# Residue by Residue: A Minibinder Against a Kineococcus Alpha/Beta Hydrolase

The target is an alpha/beta hydrolase from Kineococcus, and the sequence shown may be one domain of it.

Target sequence: MSTGFVLRDEGRDGAPVALVLPGRGYDVDQPLLARARAVLLARGWRVRSLAWEGPPPTSTREVRDVGERLCESAPRLLVAKSLTSRLLPLAVERGLPGCWLTPLLHEEEVRAAVSAVAGRAAGAPALLVGGAADESWDSSVARASGHRVVEVPGADHSLEVPGRPEATAAALALVGQELAAFSDRVVAGSGSPP

Starting binder, a minibinder of 80 residues: SEAAEALLILLLAAAEEPQSENEVESYAELMEPVAETASREEIEEILERVAEENPELARRLRERVDVDRVFREKDEREGN

This is the structural model for those sequences.
Amino acid sequence: MSTGFVLRDEGRDGAPVALVLPGRGYDVDQPLLARARAVLLARGWRVRSLAWEGPPPTSTREVRDVGERLCESAPRLLVAKSLTSRLLPLAVERGLPGCWLTPLLHEEEVRAAVSAVAGRAAGAPALLVGGAADESWDSSVARASGHRVVEVPGADHSLEVPGRPEATAAALALVGQELAAFSDRVVAGSGSPP
Amino acid sequence: SEAAEALLILLLAAAEEPQSENEVESYAELMEPVAETASREEIEEILERVAEENPELARRLRERVDVDRVFREKDEREGN
Repeated sequence: MSTGFVLRDEGRDGAPVALVLPGRGYDVDQPLLARARAVLLARGWRVRSLAWEGPPPTSTREVRDVGERLCESAPRLLVAKSLTSRLLPLAVERGLPGCWLTPLLHEEEVRAAVSAVAGRAAGAPALLVGGAADESWDSSVARASGHRVVEVPGADHSLEVPGRPEATAAALALVGQELAAFSDRVVAGSGSPP
Repeated sequence: SEAAEALLILLLAAAEEPQSENEVESYAELMEPVAETASREEIEEILERVAEENPELARRLRERVDVDRVFREKDEREGN
């Protein structure tokens, strides 16, 4: 295993585990993922967050190898940002619900995995969150998937609306609400797509 | 409500630019979960405020969100 990382656990022992996974340069303490961690903790999840040690992985295979190790602990939910959205194929294979933040829909393998569950029963429920100004985001692909889609007006790849901090804060609040609802459905065993 | 205020801020920011049909659809879909915690009056106010800035966006949102249906269904769930 060439990729180094550390894990941080928060929340109650015995609670269902959510993995919160960083992007390339967007870590779990930055605003979007910090909000995700806080929301999940408030909803009763045990939150396991990942931090890269040294360079983040550069290939889809490296990301997948990390994901396979993380799945050994039987998580019930993934929250993945950008780079770690390359875990979409693994999540589909394992029937693992996921909240995919600024997913790399411009990458063929990610796009194909998002589309693979279109029209199927709740095999791997997903919440897809993207910025309308994010070049990695493909609104048509996301909407054709049949999953719940949240597209934030004017937001970039950090899900920030440049020059409008109040709009950025509002976006975080709405995404947090969507994640809370999605995570409750996963716990209830009825995590249907939107 | 807090969710209604957040949605208003987002839609007013969006109102400053043209939107694709997919973008409008996504914004319309945000209105339904917000309605779970907001009053009908708050949702109507959002649409009126958006219309003041961008009547076309407001019209396209109203085409996609049947506010009467949304609140009728919510009332049925809560009132059984």

Every structure and every outcome described here is computed by a prediction model; none has been measured in an experiment.

## Helix 1 and the loop after it

Trial 1 makes the mutation E16Y at the end of the binder's helix 1, starting from the original design. It is predicted to weaken binding, so E16 stays. The change swaps a negatively charged side chain for a bulky, neutral aromatic one. Neither version is placed reliably on the target, so no contact can be named as lost or gained. Loss of the charge may matter, but the model gives no direct support for that.

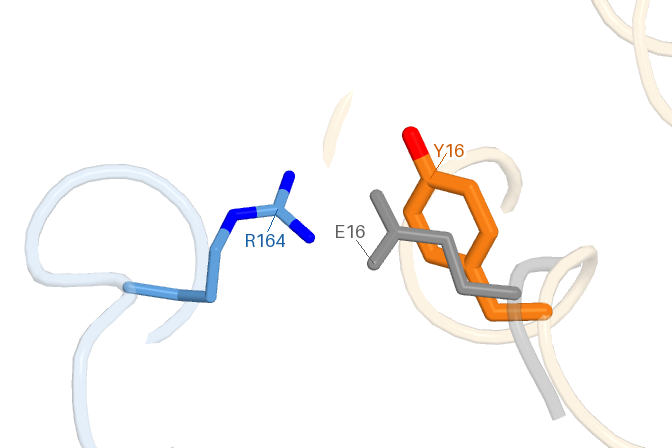
E16Y in close-up, with the old side chain gray, the new one orange and the target's R164 blue. Throughout, dashed lines are the polar contacts of just the one model drawn; some don't hold up in repeat predictions, and the text doesn't count them.

Trial 2 combines L10A in helix 1, E23Q in the loop and E25M early in helix 2. Predicted binding is reduced, and all three mutations are dropped. L10A trims a greasy side chain to a stub, while the other two each remove a negative charge. With the binder's position still uncertain before and after, the contacts don't explain the result, and nothing separates the three mutations.

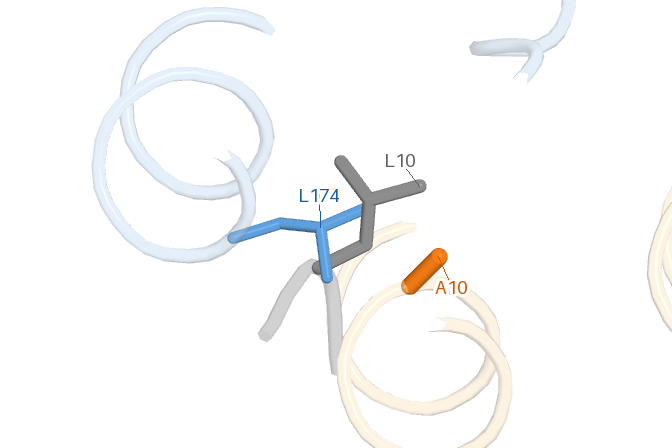
L10A in close-up near the target's L174, with the old binder laid onto the new pose.

Trial 3 tests A6F, early in helix 1, where a tiny side chain becomes a large aromatic one. The predicted effect is negative, and A6 is kept. Once again the model doesn't settle on a dependable placement for either version. Phenylalanine's bulk could be hard to fit here, but that remains a guess.

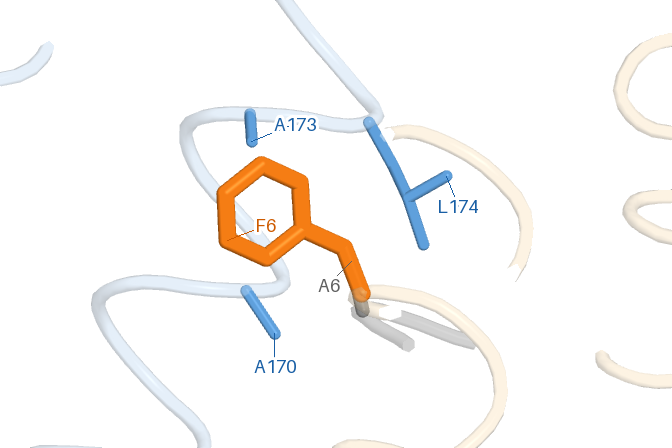
A6F in close-up with the target's A170, A173 and L174.

## The middle of helix 2

Trial 4 makes one mutation, P33Q, in helix 2. It scores far above the starting design and becomes the running best. P33 had no reliable placement against the target. Q33 does: its side chain lies against the target's R148 and hydrogen-bonds to the backbone of the target's V149. A likely reason is that glutamine's polar side chain can form a hydrogen bond, which proline's cannot.

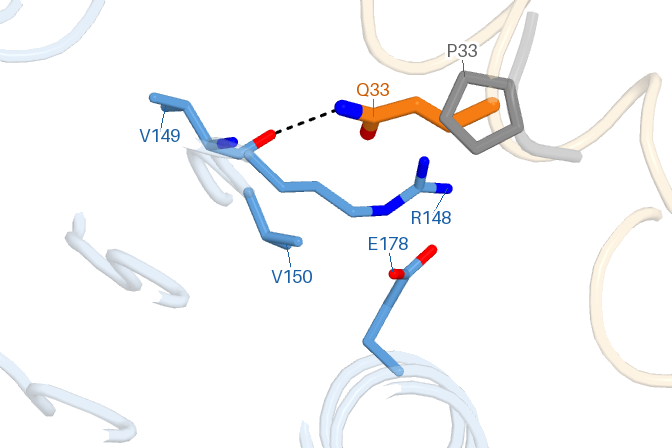
P33Q in close-up with the target's R148, V149, V150 and E178, the old binder laid onto the new pose.

## Both helices and the loop between them

Trial 5 adds L10I in helix 1, N22M in the loop and Y27V in helix 2. Together they are predicted to strengthen binding, and all three are carried forward. L10 touched the target's P153 and A171; I10 keeps both and adds A170. N22 had hydrogen bonds to the target's S140 and R143, which M22 gives up for contact with S139. At position 27, tyrosine and valine both meet P153.

Elsewhere, the backbone of the binder's A3 gains a hydrogen bond to the target's Q177, and A13 now touches R164, while I9 loses A167. The wider greasy contact at position 10 may help, but the three mutations can't be scored apart.

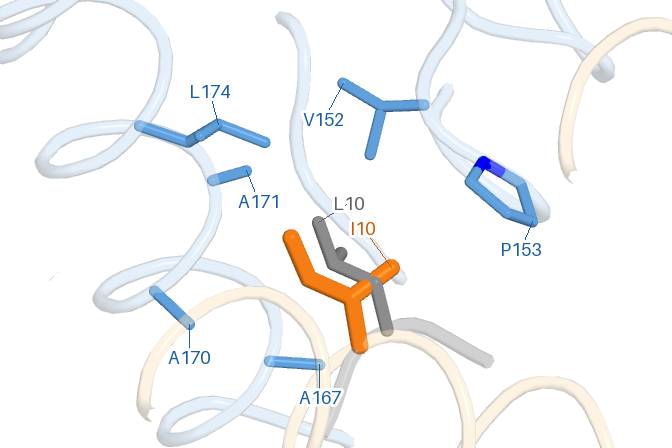
L10I in close-up with the target's V152, P153, A167, A170, A171 and L174.

Trial 6 pairs A6N in helix 1 with E17D in the loop. Predicted binding is improved, and both mutations join the running best. Neither shows an obvious cause: N6 rests on the target's A170 just as A6 did, and position 17 has no lasting contact with the target in either form.

The differences lie nearby. The binder's E21 now touches the target's A133 and forms a backbone-to-backbone hydrogen bond with G154, and M22 reaches P153. In exchange, the A3 hydrogen bond to Q177 and a salt bridge from E29 to R143 disappear. The better-seated loop may account for the gain, though how the two mutations would bring it about is unclear.

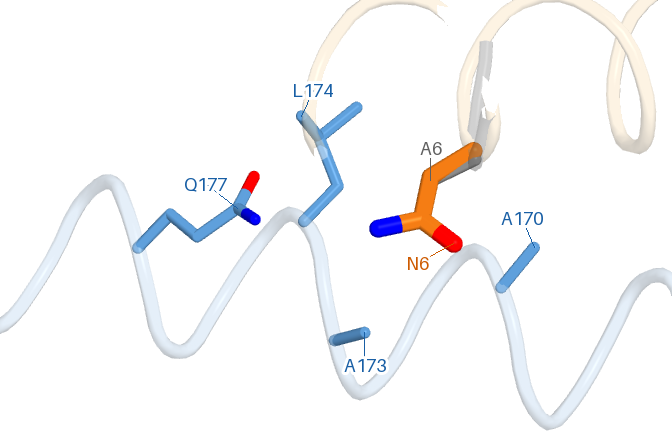
A6N in close-up with the target's A170, A173, L174 and Q177.

Trial 7 places three mutations in helix 2: E25A, V27L and Q33G. The combination scores far below the running best and is rejected. A25 keeps only a trace of E25's contact with the target's R143. L27 gains a firmer hold on P153 than V27 had. G33 has no side chain to offer, so the hydrogen bond to V149's backbone is gone and only faint contact with R148 and E178 remains.

The binder's E29 picks up a salt bridge with R143 and a backbone hydrogen bond to R148, but E21 loses A133 and G154, and M22 loses P153. The missing side chains at 25 and 33 probably cost more than these gains return, though their shares are unknown.

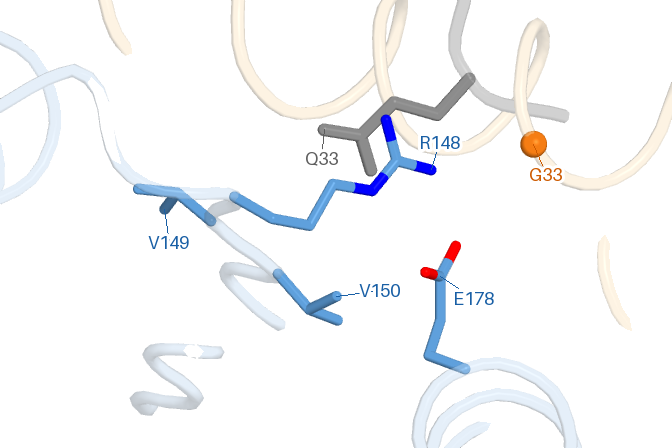
Q33G in close-up with the target's R148, V149, V150 and E178.

Trial 8 changes two neighbors in helix 1, I9A and I10L. Predicted binding drops sharply, and both isoleucines stay. I9 lay against the target's E166 and A170; A9 makes only marginal contact with A167 and A170. L10 still meets A171 and L174 but loses P153 and A170. The binder's A13 also leaves R164, and E21 again loses A133 and G154. A smaller greasy surface against the target is a plausible reason.

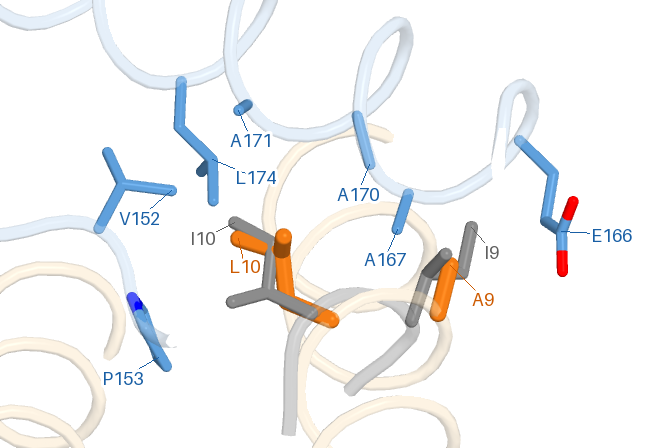
I9A and I10L in close-up with the target's V152, P153, E166, A167, A170, A171 and L174.

Trial 9 joins M22E in the loop to S26H and Q33G in helix 2. The predicted effect is strongly negative, and none of the three is kept. E22 swaps P153 for the target's S139 and S140. S26 had hydrogen bonds to S139, R143 and E151; H26 touches more residues, including A142 and V149, but its one hydrogen bond is to the backbone of S139. G33 once more loses the bond to V149's backbone.

New salt bridges from the binder's E25 and E29 to R143, and contact between E23 and A132, don't rescue the design, while E21's contacts with A133 and G154 vanish. The lost polar contacts at 26 and 33 may outweigh the added charge pairs, but the mutations aren't separated.

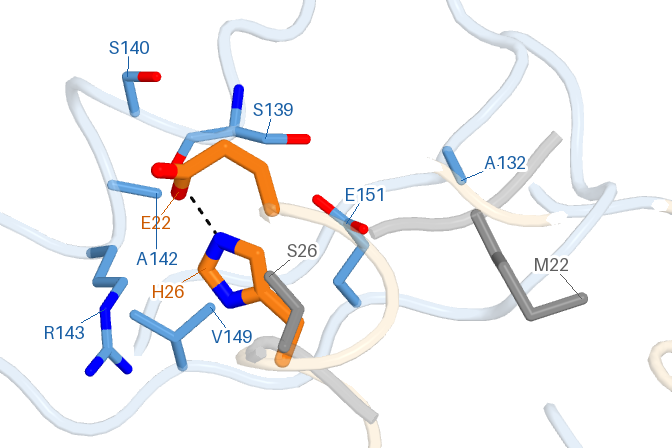
M22E and S26H in close-up with the target's A132, S139, S140, A142, R143, V149 and E151.

Trial 10 tries N6A together with I10L, both in helix 1. Predicted binding is essentially unchanged, so the running best keeps N6 and I10. A6 and N6 touch the target's A170 alike. L10 gives up P153 and L174 but gains A167 while holding A170 and A171, and the backbone hydrogen bond from A3 to Q177 returns. Leucine and isoleucine are similarly greasy, which may be why this swap costs little here. It also makes I9A the likelier culprit in trial 8, without proving it.

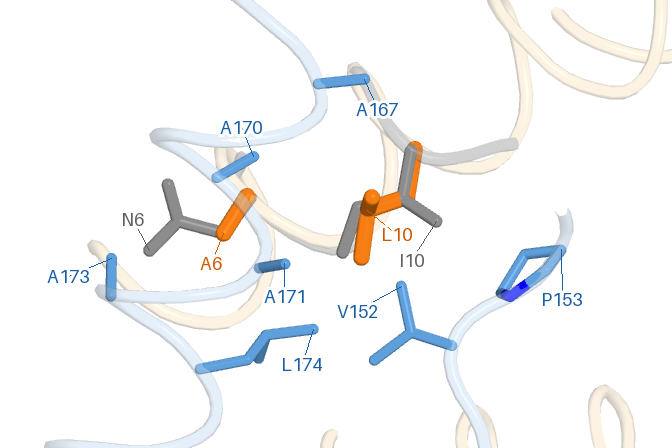
N6A and I10L in close-up with the target's V152, P153, A167, A170, A171, A173 and L174.

## Helix 2 and its neighbors

Trial 11 makes E25Q and L30V, both in helix 2. The pair is predicted to weaken binding severely and is discarded. E25 touched the target's R143, and L30 sat against V150 and L174. With both changed, the model no longer places either residue reliably on the target. One mutation removes a negative charge beside an arginine and the other shortens a greasy side chain; either could contribute.

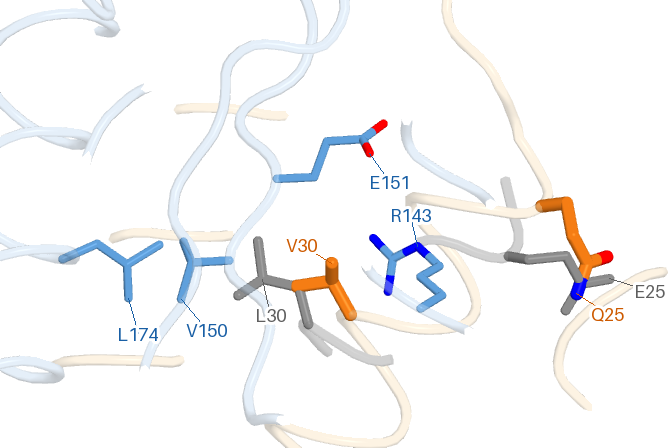
E25Q and L30V in close-up with the target's R143, V150, E151 and L174.

Trial 12 makes a single mutation, Q33Y. It falls far below the running best, and Q33 stays. Y33 still lies against the target's R148, but the hydrogen bond to V149's backbone is lost, as is a salt bridge between the binder's E36 and R148. Since nothing else was mutated, the drop belongs to this residue. The bulkier aromatic ring probably disturbs the neighboring polar contacts.

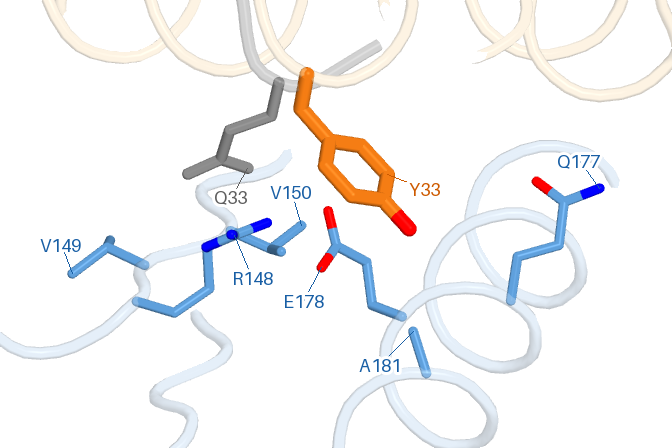
Q33Y in close-up with the target's R148, V149, V150, Q177, E178 and A181.

Trial 13 pairs S20T in the loop with E25D in helix 2. This version scores above the running best and replaces it, with both mutations retained. S20 had only light contact with the target's P153 and G154, while T20 sits firmly against P153. D25 keeps E25's contact with R143, although the binder's E29 loses its own. Threonine's extra methyl group may explain the firmer contact with proline, but the two mutations were scored only together.

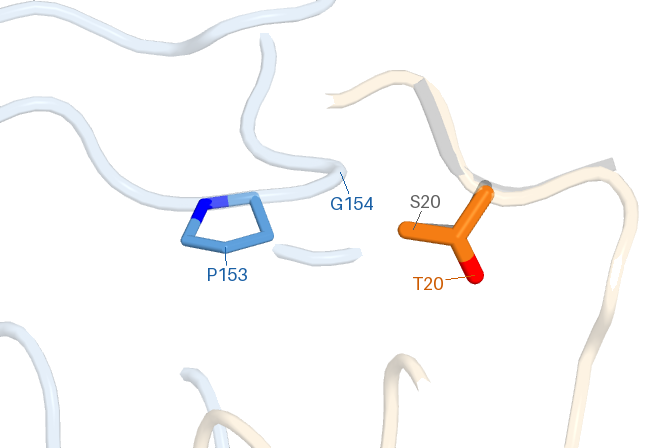
S20T in close-up with the target's P153 and G154.

Trial 14 combines N6A in helix 1, D17Q in the loop and Q33G in helix 2. Predicted binding is greatly reduced, and the set is rejected. A6 still meets the target's A170, and position 17 still makes no lasting contact. G33 is again left with slight contact to R148 and no hydrogen bond to V149's backbone.

The binder's A14 gains P153 and E29 gains contact and a salt bridge with R143, while T20 loses P153 and E21 loses A133 and G154. The missing side chain at 33 is the most likely cause, given how little changes at 6 and 17.

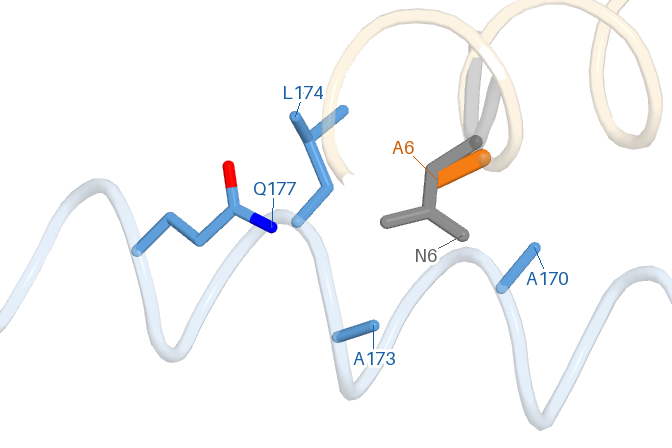
N6A in close-up with the target's A170, A173, L174 and Q177.

Trial 15 brings D17E in the loop and Q33M in helix 2. It scores far below the running best, and neither mutation is kept. E17 forms a new salt bridge with the target's R164, and M33 touches R148, V150 and E178. The binder's V27 and E29 also gain contacts, with P153 and R143. Yet the hydrogen bond to V149's backbone is gone, as are T20's contact with P153 and E21's with A133 and G154. Methionine's greasy side chain can't replace glutamine's hydrogen bond, which probably matters more than the added contacts.

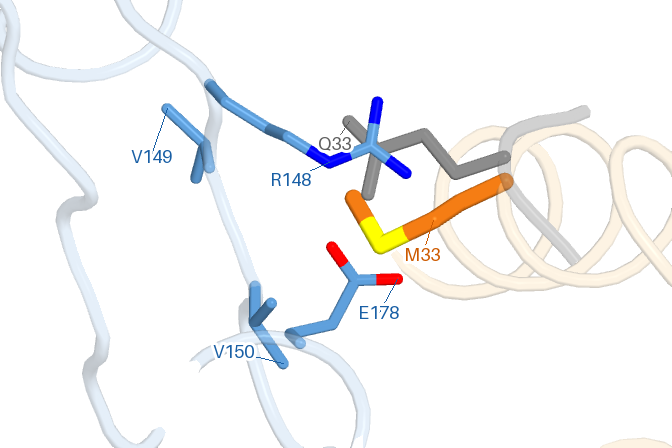
Q33M in close-up with the target's R148, V149, V150 and E178.

## The whole interface

The best design overall is the one from trial 13, carrying A6N, L10I, E17D, S20T, N22M, E25D, Y27V and P33Q. It is predicted to bind far better than the starting design.

Final binder sequence: SEAAENLLIILLAAAEDPQTEMEVDSVAELMEQVAETASREEIEEILERVAEENPELARRLRERVDVDRVFREKDEREGN

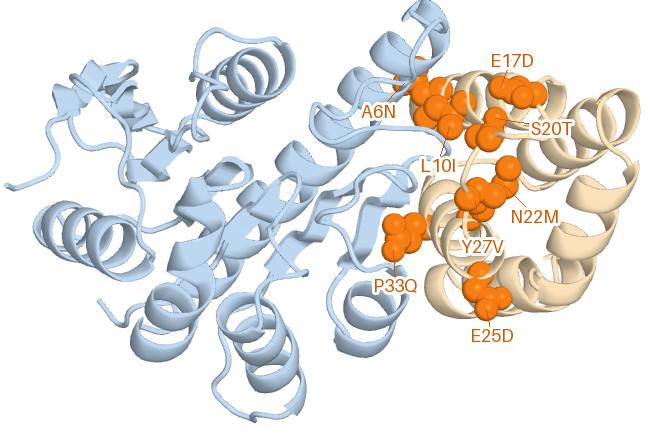
The whole final complex, with the target pale blue, the binder pale orange and the side chains that differ from the start shown as orange spheres.

## What this target wants from a binder

The predictions most clearly favor glutamine at 33, which touches the target's R148 and hydrogen-bonds to V149's backbone. Proline and tyrosine score far lower in single swaps, and glycine and methionine appear only in combinations that fail badly.

Along helix 1, they favor greasy, branched side chains at 9 and 10, facing the target's P153, E166, A170 and A171. Leucine seems acceptable at 10, while alanine at either position appears only in losing combinations. Position 6 suits something small, alanine or asparagine, rather than phenylalanine.

In helix 2, an acidic residue at 25 fits beside R143, serine at 26 supplies hydrogen bonds, and leucine at 30 covers V150 and L174. The alternatives at these positions were tested only in groups, so their separate costs are uncertain. Acidic residues at 16 and 36 form salt bridges with R164 and R148.

In the loop, threonine at 20 and methionine at 22 both meet P153, while E21 holds A133 and G154. That E21 contact disappears in several of the weakest designs, perhaps as a consequence rather than a cause. The patterns to avoid are losing the hydrogen bond at 33, cutting back the greasy face of helix 1, and counting on new salt bridges to make up for either.